# Side-chain swaps in an antibody Fv against sigma-70 region 4

The target was region 4 of sigma-70 from *Branchiibius hedensis*.

Target sequence: MVAAVSTYTAMVTRDGSLWFVDIPEVGIATQVRTLRDVDAMTTEAIALTLDVPPDTVTVHVLIDPGDSVRRHLQAAEQSRKESAEANARAASEVRAAARELAASGATLRDIGRVLNVSHQRAQQLVKG

Starting heavy (VH) and light (VL) chains, each numbered sequentially: VH: QVQLVQSGSELKKPGASVKVSCKASGYRFAFSDMHWVRQAPGQGLEWMGWILVAIDKPTYADDFKGRFVFSLDTSVSTAYLQISSLKAEDTAVYYCARRAVEISTFAYWGQGTLVTVSS VL: DIVMTQSPLSLPVTPGEPASISCKSSQSLYLEFLKKNSLAWYLQKPGQSPQLLIYWASNRASGVPDRFSGSGSGTDFTLKISRVEAEDVGVYYCKQHYGRPAFGQGTKLEIK

Predicted starting complex, target first:
């Protein structure tokens, strides 16, 4: 038999204006107004139910804010990823432009003027 | 509305394997748990264990450690019970059951899957 | 592990008469945090899946007739049917969910 596990799972969902808290390993389901209360409440509930000191209890809190909120968060994360990829592509194209001008004999000053960057930045783009 | 629909009955020979499915609908399966209950012919209900779906963590009652495996396919909201090296005493109806979270006890049951193991 | 003991195991009843089923646990089922007993009652009608009758020892589940009532606390629990009807035939189970779930042996209710 595996020794008693000190880490427990709390599944927290949005339910109207409240947060519903389910701790299946100890058979407790309750509600809280704010997530601030969840960590302390879950620790106390488990410790009381199992008759153990609270400092021996660890809780892994999982939060589901609801389908609509989750879709917004996923869309935001995808948009951040797309922005980073677009920035990387732009940087790559600017480097390619700088190197093409340099290969045709343009000076770093001219390259900076064309690309609207400083002389130092033009040098970085050509060499880097 | 919560619904648990299990796969059909199985007739197997000793030594074979079987995989019973339990397809869930009407709630967020990935943020839940699922229990399995056995009932041998003419016998009572016997808790086999559960799987905490949210973290893909099975727990087995002592008598069910070994040949019994709980698994998931969250893409189709389905829990599975696999029994290997089937024996005649594995003949039973197997239920999946879900807790109603607010009351923390089995409020929703599958229709049961009869597994018959005979020569 | 928590052992659940039901009595009687067989309960013949005349229609219209009351019935009473006892369930005892090897330890207290009282959850101090919730101030509730982690005890449920189920009915399994012939050929059907179990259905929830009573939760938290005394609360009727949705759709359960008011002739069913649960009582008790700690280690001693009772299910009562005030007037048994033909549709009440089946096997009644108590179940604890304080620790790992465990069922009682079942009480087969039959019409005399």
């Amino acid at each position: 038999m595996v020794a008693a596990v000190s880490t427990y799972t709390a599944m927290v969902t949005r339910d109207g204006s409240l947060w519903f808290v389910d701790i299946p390993e100890v058979g407790i389901a309750t509600q809280v107004r704010t997530l601030r209360d969840v960590d302390a409440m879950t620790t106390e509930a488990i410790a009381l139910t199992l008759d153990v000191p609270p400092d021996t209890v660890t809780v892994h809190v999982l939060i589901d804010p609801g389908d609509s909120v989750r879709r917004h968060l996923q869309a935001a994360e995808q948009s951040r990823k797309e922005s980073a990829e677009a920035n990387a592509r732009a940087a790559s194209e600017v480097r390619a432009a700088a190197r093409e001008l340099a290969a045709s004999g343009a000076t770093l000053r001219d390259i900076g003027r064309v690309l609207n960057v400083s002389h130092q930045r033009a040098q970085q783009l050509v060499k880097g | 509305q919560v619904q648990l629909v299990q796969s059909g009955s199985e007739l197997k020979k000793p030594g074979a394997s079987v995989k019973v499915s339990c397809k869930a609908s009407g709630y967020r399966f990935a943020f839940s748990d699922m229990h399995w209950v056995r009932q041998a012919p003419g016998q009572g209900l016997e808790w086999m264990g559960w799987i905490l779906v949210a973290i893909d963590k099975p727990t087995y009652a002592d008598d069910f450690k070994g040949r019994f495996v709980f698994s998931l396919d969250t893409s189709v909201s389905t829990a599975y019970l696999q029994i290997s090296s089937l024996k005649a005493e594995d003949t039973a109806v197997y239920y999946c059951a879900r807790r109603a979270v607010e009351i923390s006890t089995f409020a929703y049951w599958g229709q049961g899957t009869l597994v018959t193991v005979s020569s | 592990d928590i052992v659940m003991t039901q009595s009687p195991l067989s309960l013949p009843v005349t229609p219209g008469e009351p019935a009473s089923i006892s369930c005892k646990s090897s330890q207290s089922l009282y959850l101090e945090f919730l101030k509730k007993n982690s005890l449920a009652w189920y009915l399994q009608k012939p050929g059907q899946s179990p259905q929830l009758l009573i939760y938290w020892a005394s609360n009727r589940a949705s759709g359960v007739p008011d002739r069913f009532s649960g009582s008790g606390s700690g280690t001693d629990f009772t299910l009562k049917i005030s007037r048994v009807e033909a549709e009440d035939v089946g096997v009644y189970y108590c179940k604890q969910h304080y620790g790992r779930p465990a069922f009682g042996q079942g009480t087969k209710l039959e019409i005399k």

All structures and effects on binding described here came from computational prediction, not laboratory measurement.

## Light Y98D

Light Y98, in CDR-L3, formed a hydrogen bond to the backbone of target T49, a helical residue. The predicted effect of Y98D on binding, judged against the starting design, was a large reduction, so the starting design remained the incumbent, the best so far. The variant had no reliable binding pose. Aspartate was probably too short to reach that backbone and added a charge that was costly to bury.

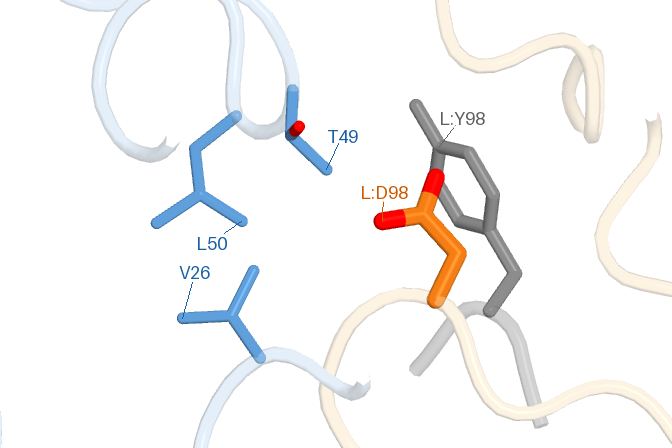
Light Y98D near target V26, T49 and L50, with the old side chain gray, the new one orange and target residues blue. In every panel, a dashed line is a polar contact in that particular model; only those that persist from model to model count as bonds in the text.

## Heavy S32T

Heavy S32, in CDR-H1, only grazed target M11. One would expect the S32T variant to bind far more weakly than the incumbent, and it was dropped. No dependable pose emerged. So faint a contact did not explain the loss, although a larger side chain may have disturbed the loop.

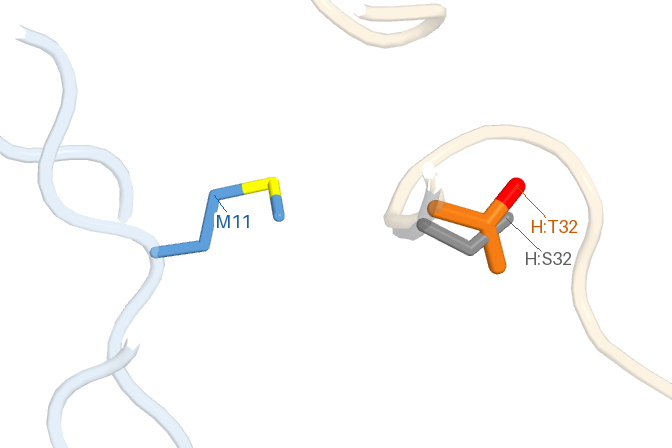
Heavy S32T beside target M11.

## Light F33W

Light F33, in CDR-L1, lay against target I28 on a strand and A45 on a helix. The computed binding outcome for F33W was a gain, making this variant the incumbent.

Tryptophan kept those partners, reached target T30, M41, E44 and L48, and formed a hydrogen bond to the backbone of target A29. Light L31 also settled against target I28. The larger indole ring probably bridged strand and helix better, and its NH offered a donor that phenylalanine lacked.

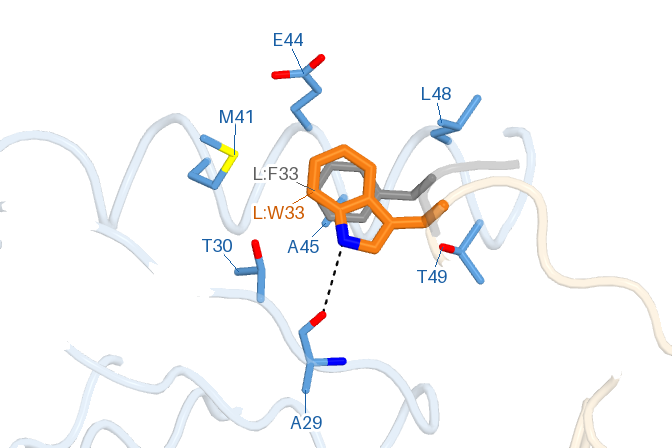
Light F33W among target A29, T30, M41, E44, A45, L48 and T49.

## Heavy R99W

Heavy R99, in CDR-H3, formed a salt bridge with target D22 and rested against target P24. With R99W, modelled binding came out far weaker than for the incumbent, which stood. The variant could not be placed with confidence. Removing the positive charge probably left target D22 uncompensated near another acid, heavy D33.

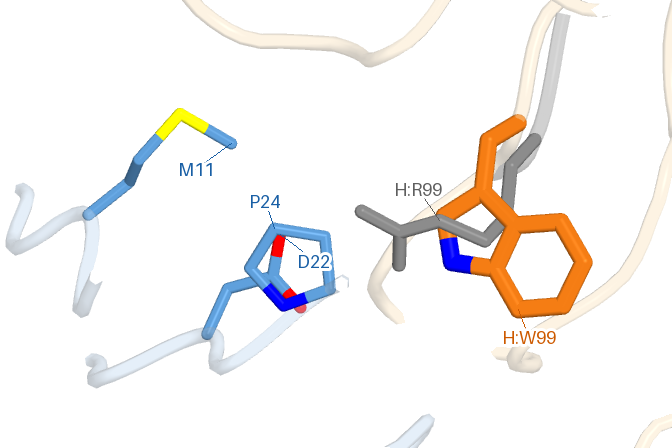
Heavy R99W, laid onto the earlier design's pose, with target M11, D22 and P24.

## Heavy W50N

Heavy W50, in CDR-H2, covered the target loop residues P24 and E25. Predicted binding of the W50N variant was much weaker than that of the incumbent, and the swap was discarded. Its pose was uncertain. Aromatic rings stack well against proline, and a small, polar asparagine probably could not replace that surface.

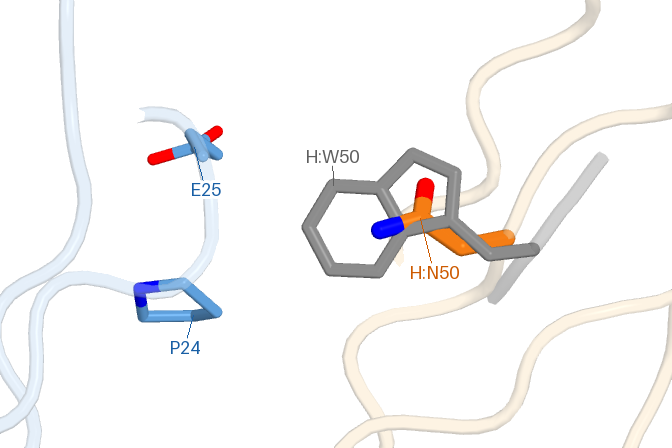
Heavy W50N beside target P24 and E25.

## Heavy R99A

This swap exchanged the arginine contacting target D22 and P24 for alanine. With R99A in place, computed binding fell sharply, and R99 stayed. Again there was no trustworthy pose. Since a small replacement fared as poorly as a large one, the missing arginine was a likelier cause than crowding.

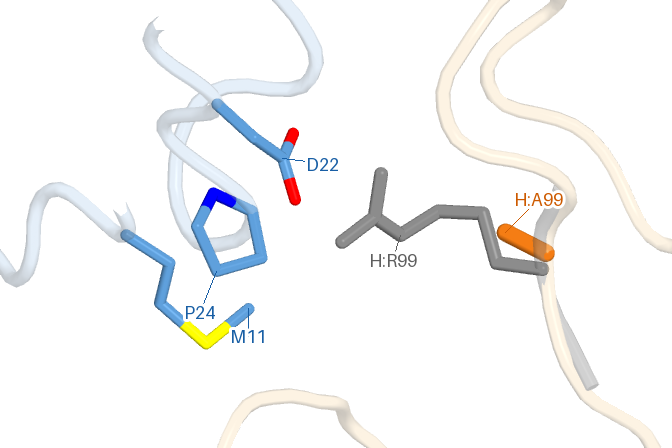
Heavy R99A, laid onto the earlier design's pose, with target M11, D22 and P24.

## Heavy F31W

Heavy F31, in CDR-H1, sat across the target strand residues M11, V12, T13, L62, I63 and D64. The predicted effect of F31W on binding was a reduction, leaving the incumbent unchanged.

Tryptophan gained a hydrogen bond to target T13 but no longer packed against it or V12. Heavy A54 picked up target M11, while heavy L52 lost it. Heavy R28 also lost its packing against target D64, as did light L31 against target I28. This site apparently fitted phenylalanine closely, so the larger ring may have shifted the interface.

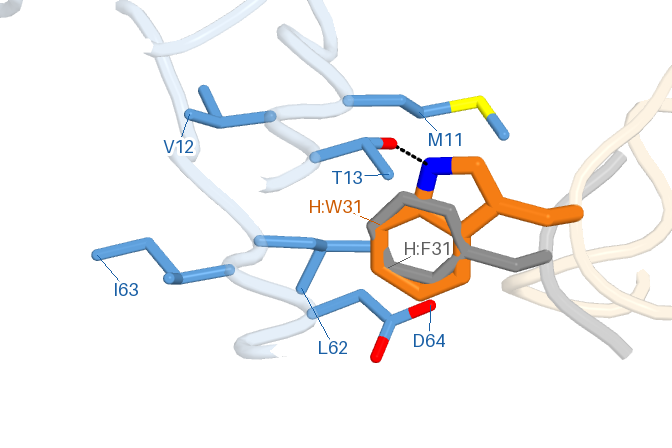
Heavy F31W among target M11, V12, T13, L62, I63 and D64.

## Heavy S104D

Heavy S104, in CDR-H3, made marginal contact with target G27. One would expect the S104D variant to bind much more weakly than the incumbent, so serine was retained. No convincing pose was found. Glycine offers no side chain to pair with a charge, and aspartate may have been repelled by nearby backbone oxygens.

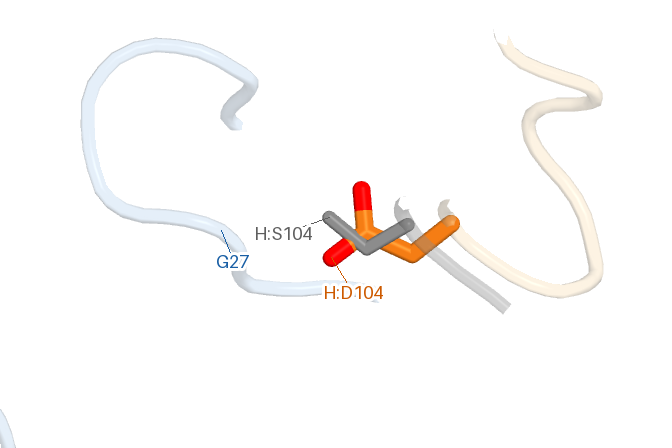
Heavy S104D beside target G27.

## Heavy R28S/heavy E102D/light L31F

Heavy R28, in CDR-H1, formed a salt bridge with target D64 and also touched the like-charged target R70. Heavy E102 brushed target F20, and light L31 contacted target I28. The modelled binding outcome for the combination was a large loss, and none of it was kept.

Heavy S28 formed a hydrogen bond to target D64 but left R70, heavy D102 still only brushed target F20, and light F31 contacted target T49 instead of I28. Heavy F31 lost target V12 and T13, and light W33 lost target M41. Poorer packing by both chains was a plausible cause, but no single swap could be blamed.

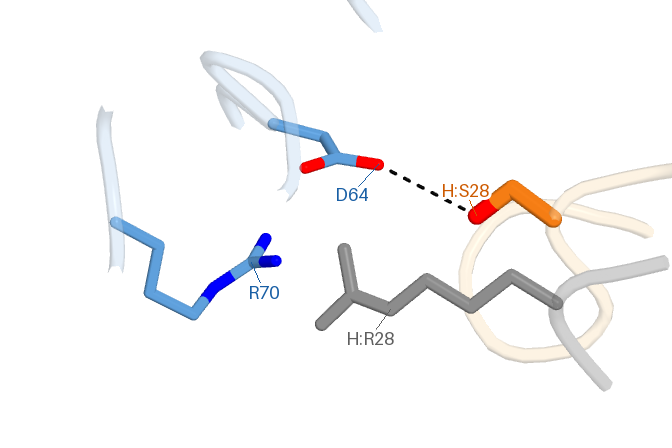
Heavy R28S with target D64 and R70.

## Heavy K57Y

Heavy K57, in CDR-H2, formed a salt bridge with target E25. With K57Y, predicted binding came out far weaker than for the incumbent, and lysine stayed. The variant lacked a credible pose. Neutral tyrosine could not supply the charge pairing that this acidic loop residue seemed to need.

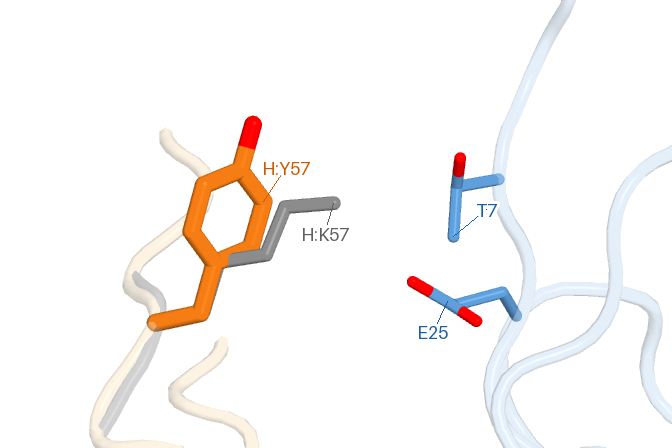
Heavy K57Y, laid onto the earlier design's pose, with target T7 and E25.

## Light W33Y

Light W33 spanned the target's strand and helix, with a hydrogen bond to the backbone of target A29. Computed binding of the W33Y variant was weaker than that of the incumbent, so tryptophan remained.

Tyrosine touched only the helix, at target A45, L48 and T49, and the hydrogen bond disappeared. Heavy F31 lost target V12, and light L31 lost target I28. Like phenylalanine, tyrosine apparently lacked the indole's breadth and well-placed donor.

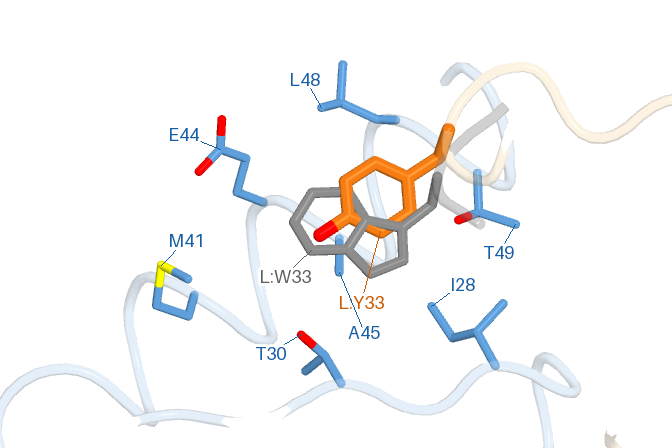
Light W33Y among target I28, T30, M41, E44, A45, L48 and T49.

## Heavy R28Y/heavy A54P/light L34H

Heavy R28 lay against target D64 and R70, heavy A54 in CDR-H2 skimmed target M11 and L62, and light L34 in CDR-L1 touched target I28. With all three swaps in place, predicted binding rose, and the variant became the incumbent.

Heavy Y28 kept both neighbors, giving up the salt bridge but also the repulsion from target R70. Heavy P54 fitted more closely against target M11 and L62. Light H34 retained target I28 and added packing and a backbone hydrogen bond with target A29. Any of these could have helped, but none was tested alone.

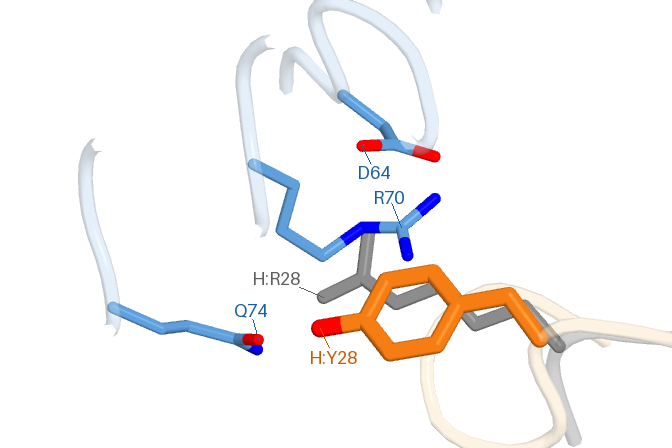
Heavy R28Y with target D64, R70 and Q74.

## Heavy I103L

Heavy I103, in CDR-H3, had no persistent contact with the target. The modelled effect of I103L on binding was essentially neutral, and the incumbent stood.

Leucine likewise made no lasting contact. Light H34 gained a hydrogen bond to the backbone of target G27, while light W33 lost its bond to target A29. Heavy F31 lost target V12, and light L31 lost target I28. A similar side chain outside the contact surface apparently mattered little, despite these shifts.

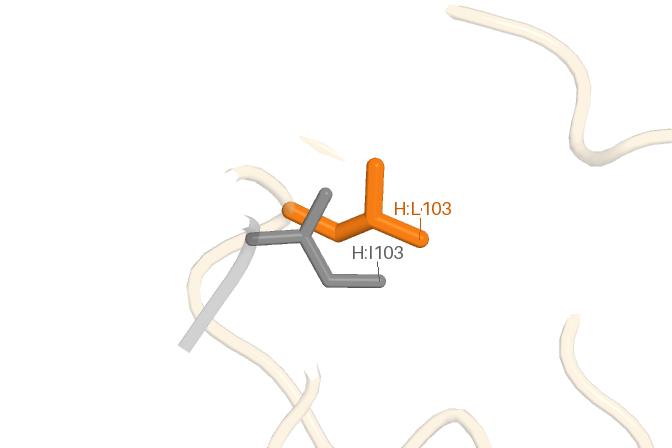
Heavy I103L, with no target residue close enough to draw.

## Heavy S32L

Heavy S32 still lay at the fringe of target M11. One would expect the S32L variant to bind far more weakly than the incumbent, and it was set aside.

Leucine came no closer to packing against target M11. Light L31 lost target I28, and light W33 lost its hydrogen bond to target A29, but I103L had shed those contacts without penalty. Together with S32T, the result instead suggested that this loop position had little room for anything larger than serine.

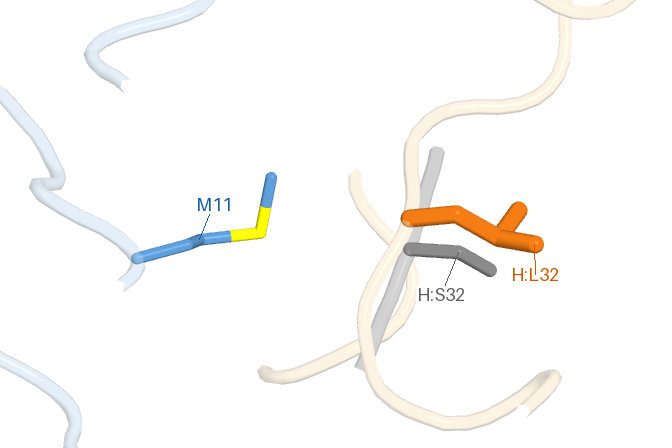
Heavy S32L beside target M11.

## Heavy F31K

The ring of heavy F31 covered the strand patch around target M11 and L62. The computed binding outcome for F31K was a large loss, so phenylalanine stayed. No pose could be assigned reliably. Although target D64 was nearby, flexible, charged lysine probably suited this largely nonpolar patch poorly. As with F31W, the site appeared to prefer phenylalanine's shape.

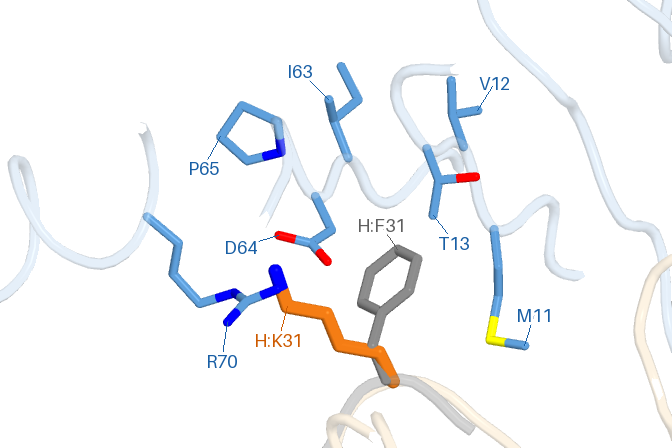
Heavy F31K, laid onto the earlier design's pose, with target M11, V12, T13, I63, D64, P65 and R70.

## Heavy R99I

Heavy R99 still paired with target D22 and touched target P24. With R99I, predicted binding came out much weaker than for the incumbent, which was retained. The pose was again unresolved. Small, medium and large uncharged replacements had all fared alike, pointing to the salt bridge as the likely requirement.

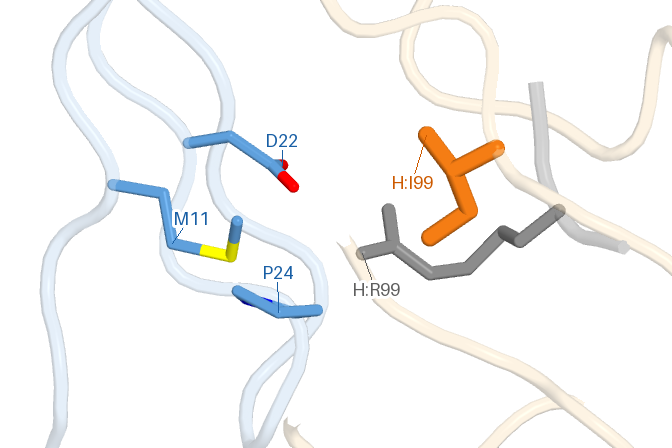
Heavy R99I with target M11, D22 and P24.

## Heavy V101P

Heavy V101, in CDR-H3, rested against the target strand residues F20 and D22. Modelled binding of the V101P variant was stronger than that of the incumbent, which it replaced.

Proline kept the same partners, and heavy L52 gained contact with target E25. The contacts explained little of the gain, but proline may have stiffened the loop in a favorable shape.

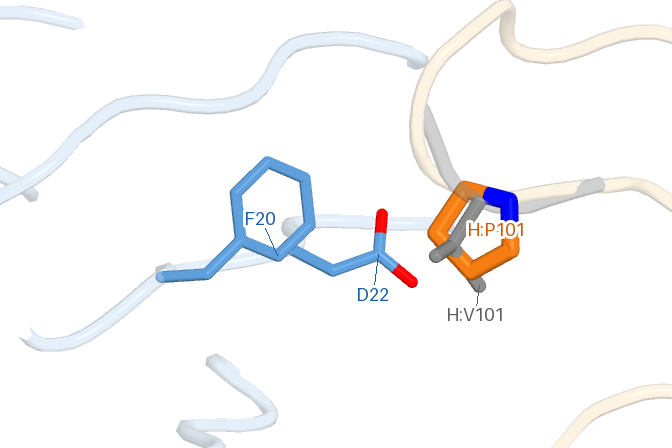
Heavy V101P beside target F20 and D22.

## What the predictions favored against this target

The best design carried heavy R28Y/A54P/V101P and light F33W/L34H. It had a confidently modelled interface and was predicted to bind far better than the starting design.

Final sequences: VH: QVQLVQSGSELKKPGASVKVSCKASGYYFAFSDMHWVRQAPGQGLEWMGWILVPIDKPTYADDFKGRFVFSLDTSVSTAYLQISSLKAEDTAVYYCARRAPEISTFAYWGQGTLVTVSS VL: DIVMTQSPLSLPVTPGEPASISCKSSQSLYLEWHKKNSLAWYLQKPGQSPQLLIYWASNRASGVPDRFSGSGSGTDFTLKISRVEAEDVGVYYCKQHYGRPAFGQGTKLEIK

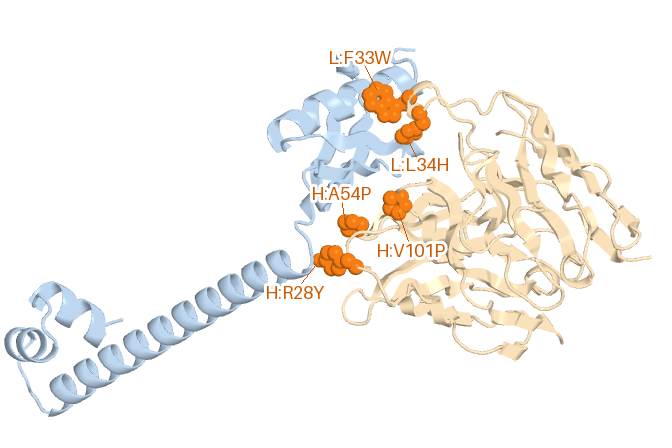
The final complex, with the target pale blue, the binder pale orange and side chains that differ from the start as orange spheres.

Along the target's acidic stretch, the predictions favored positive partners, heavy R99 for target D22 and heavy K57 for target E25, with the broad ring of heavy W50 over target P24. Compact heavy P101 suited the neighboring target F20.

Ring size had to match the site. The patch around target M11 and L62 favored phenylalanine at heavy 31, whereas the surface between target I28 and A45 favored tryptophan at light 33. The target backbone offered hydrogen bonds at A29 and, for light Y98 in the starting design, at T49. Heavy Y28, heavy P54 and light H34 were supported only as a set.

The predictions argued against removing either salt bridge on the acidic stretch, enlarging heavy S32, placing aspartate at heavy 104 or light 98, and trading the rings of heavy F31 or W50 for polar side chains.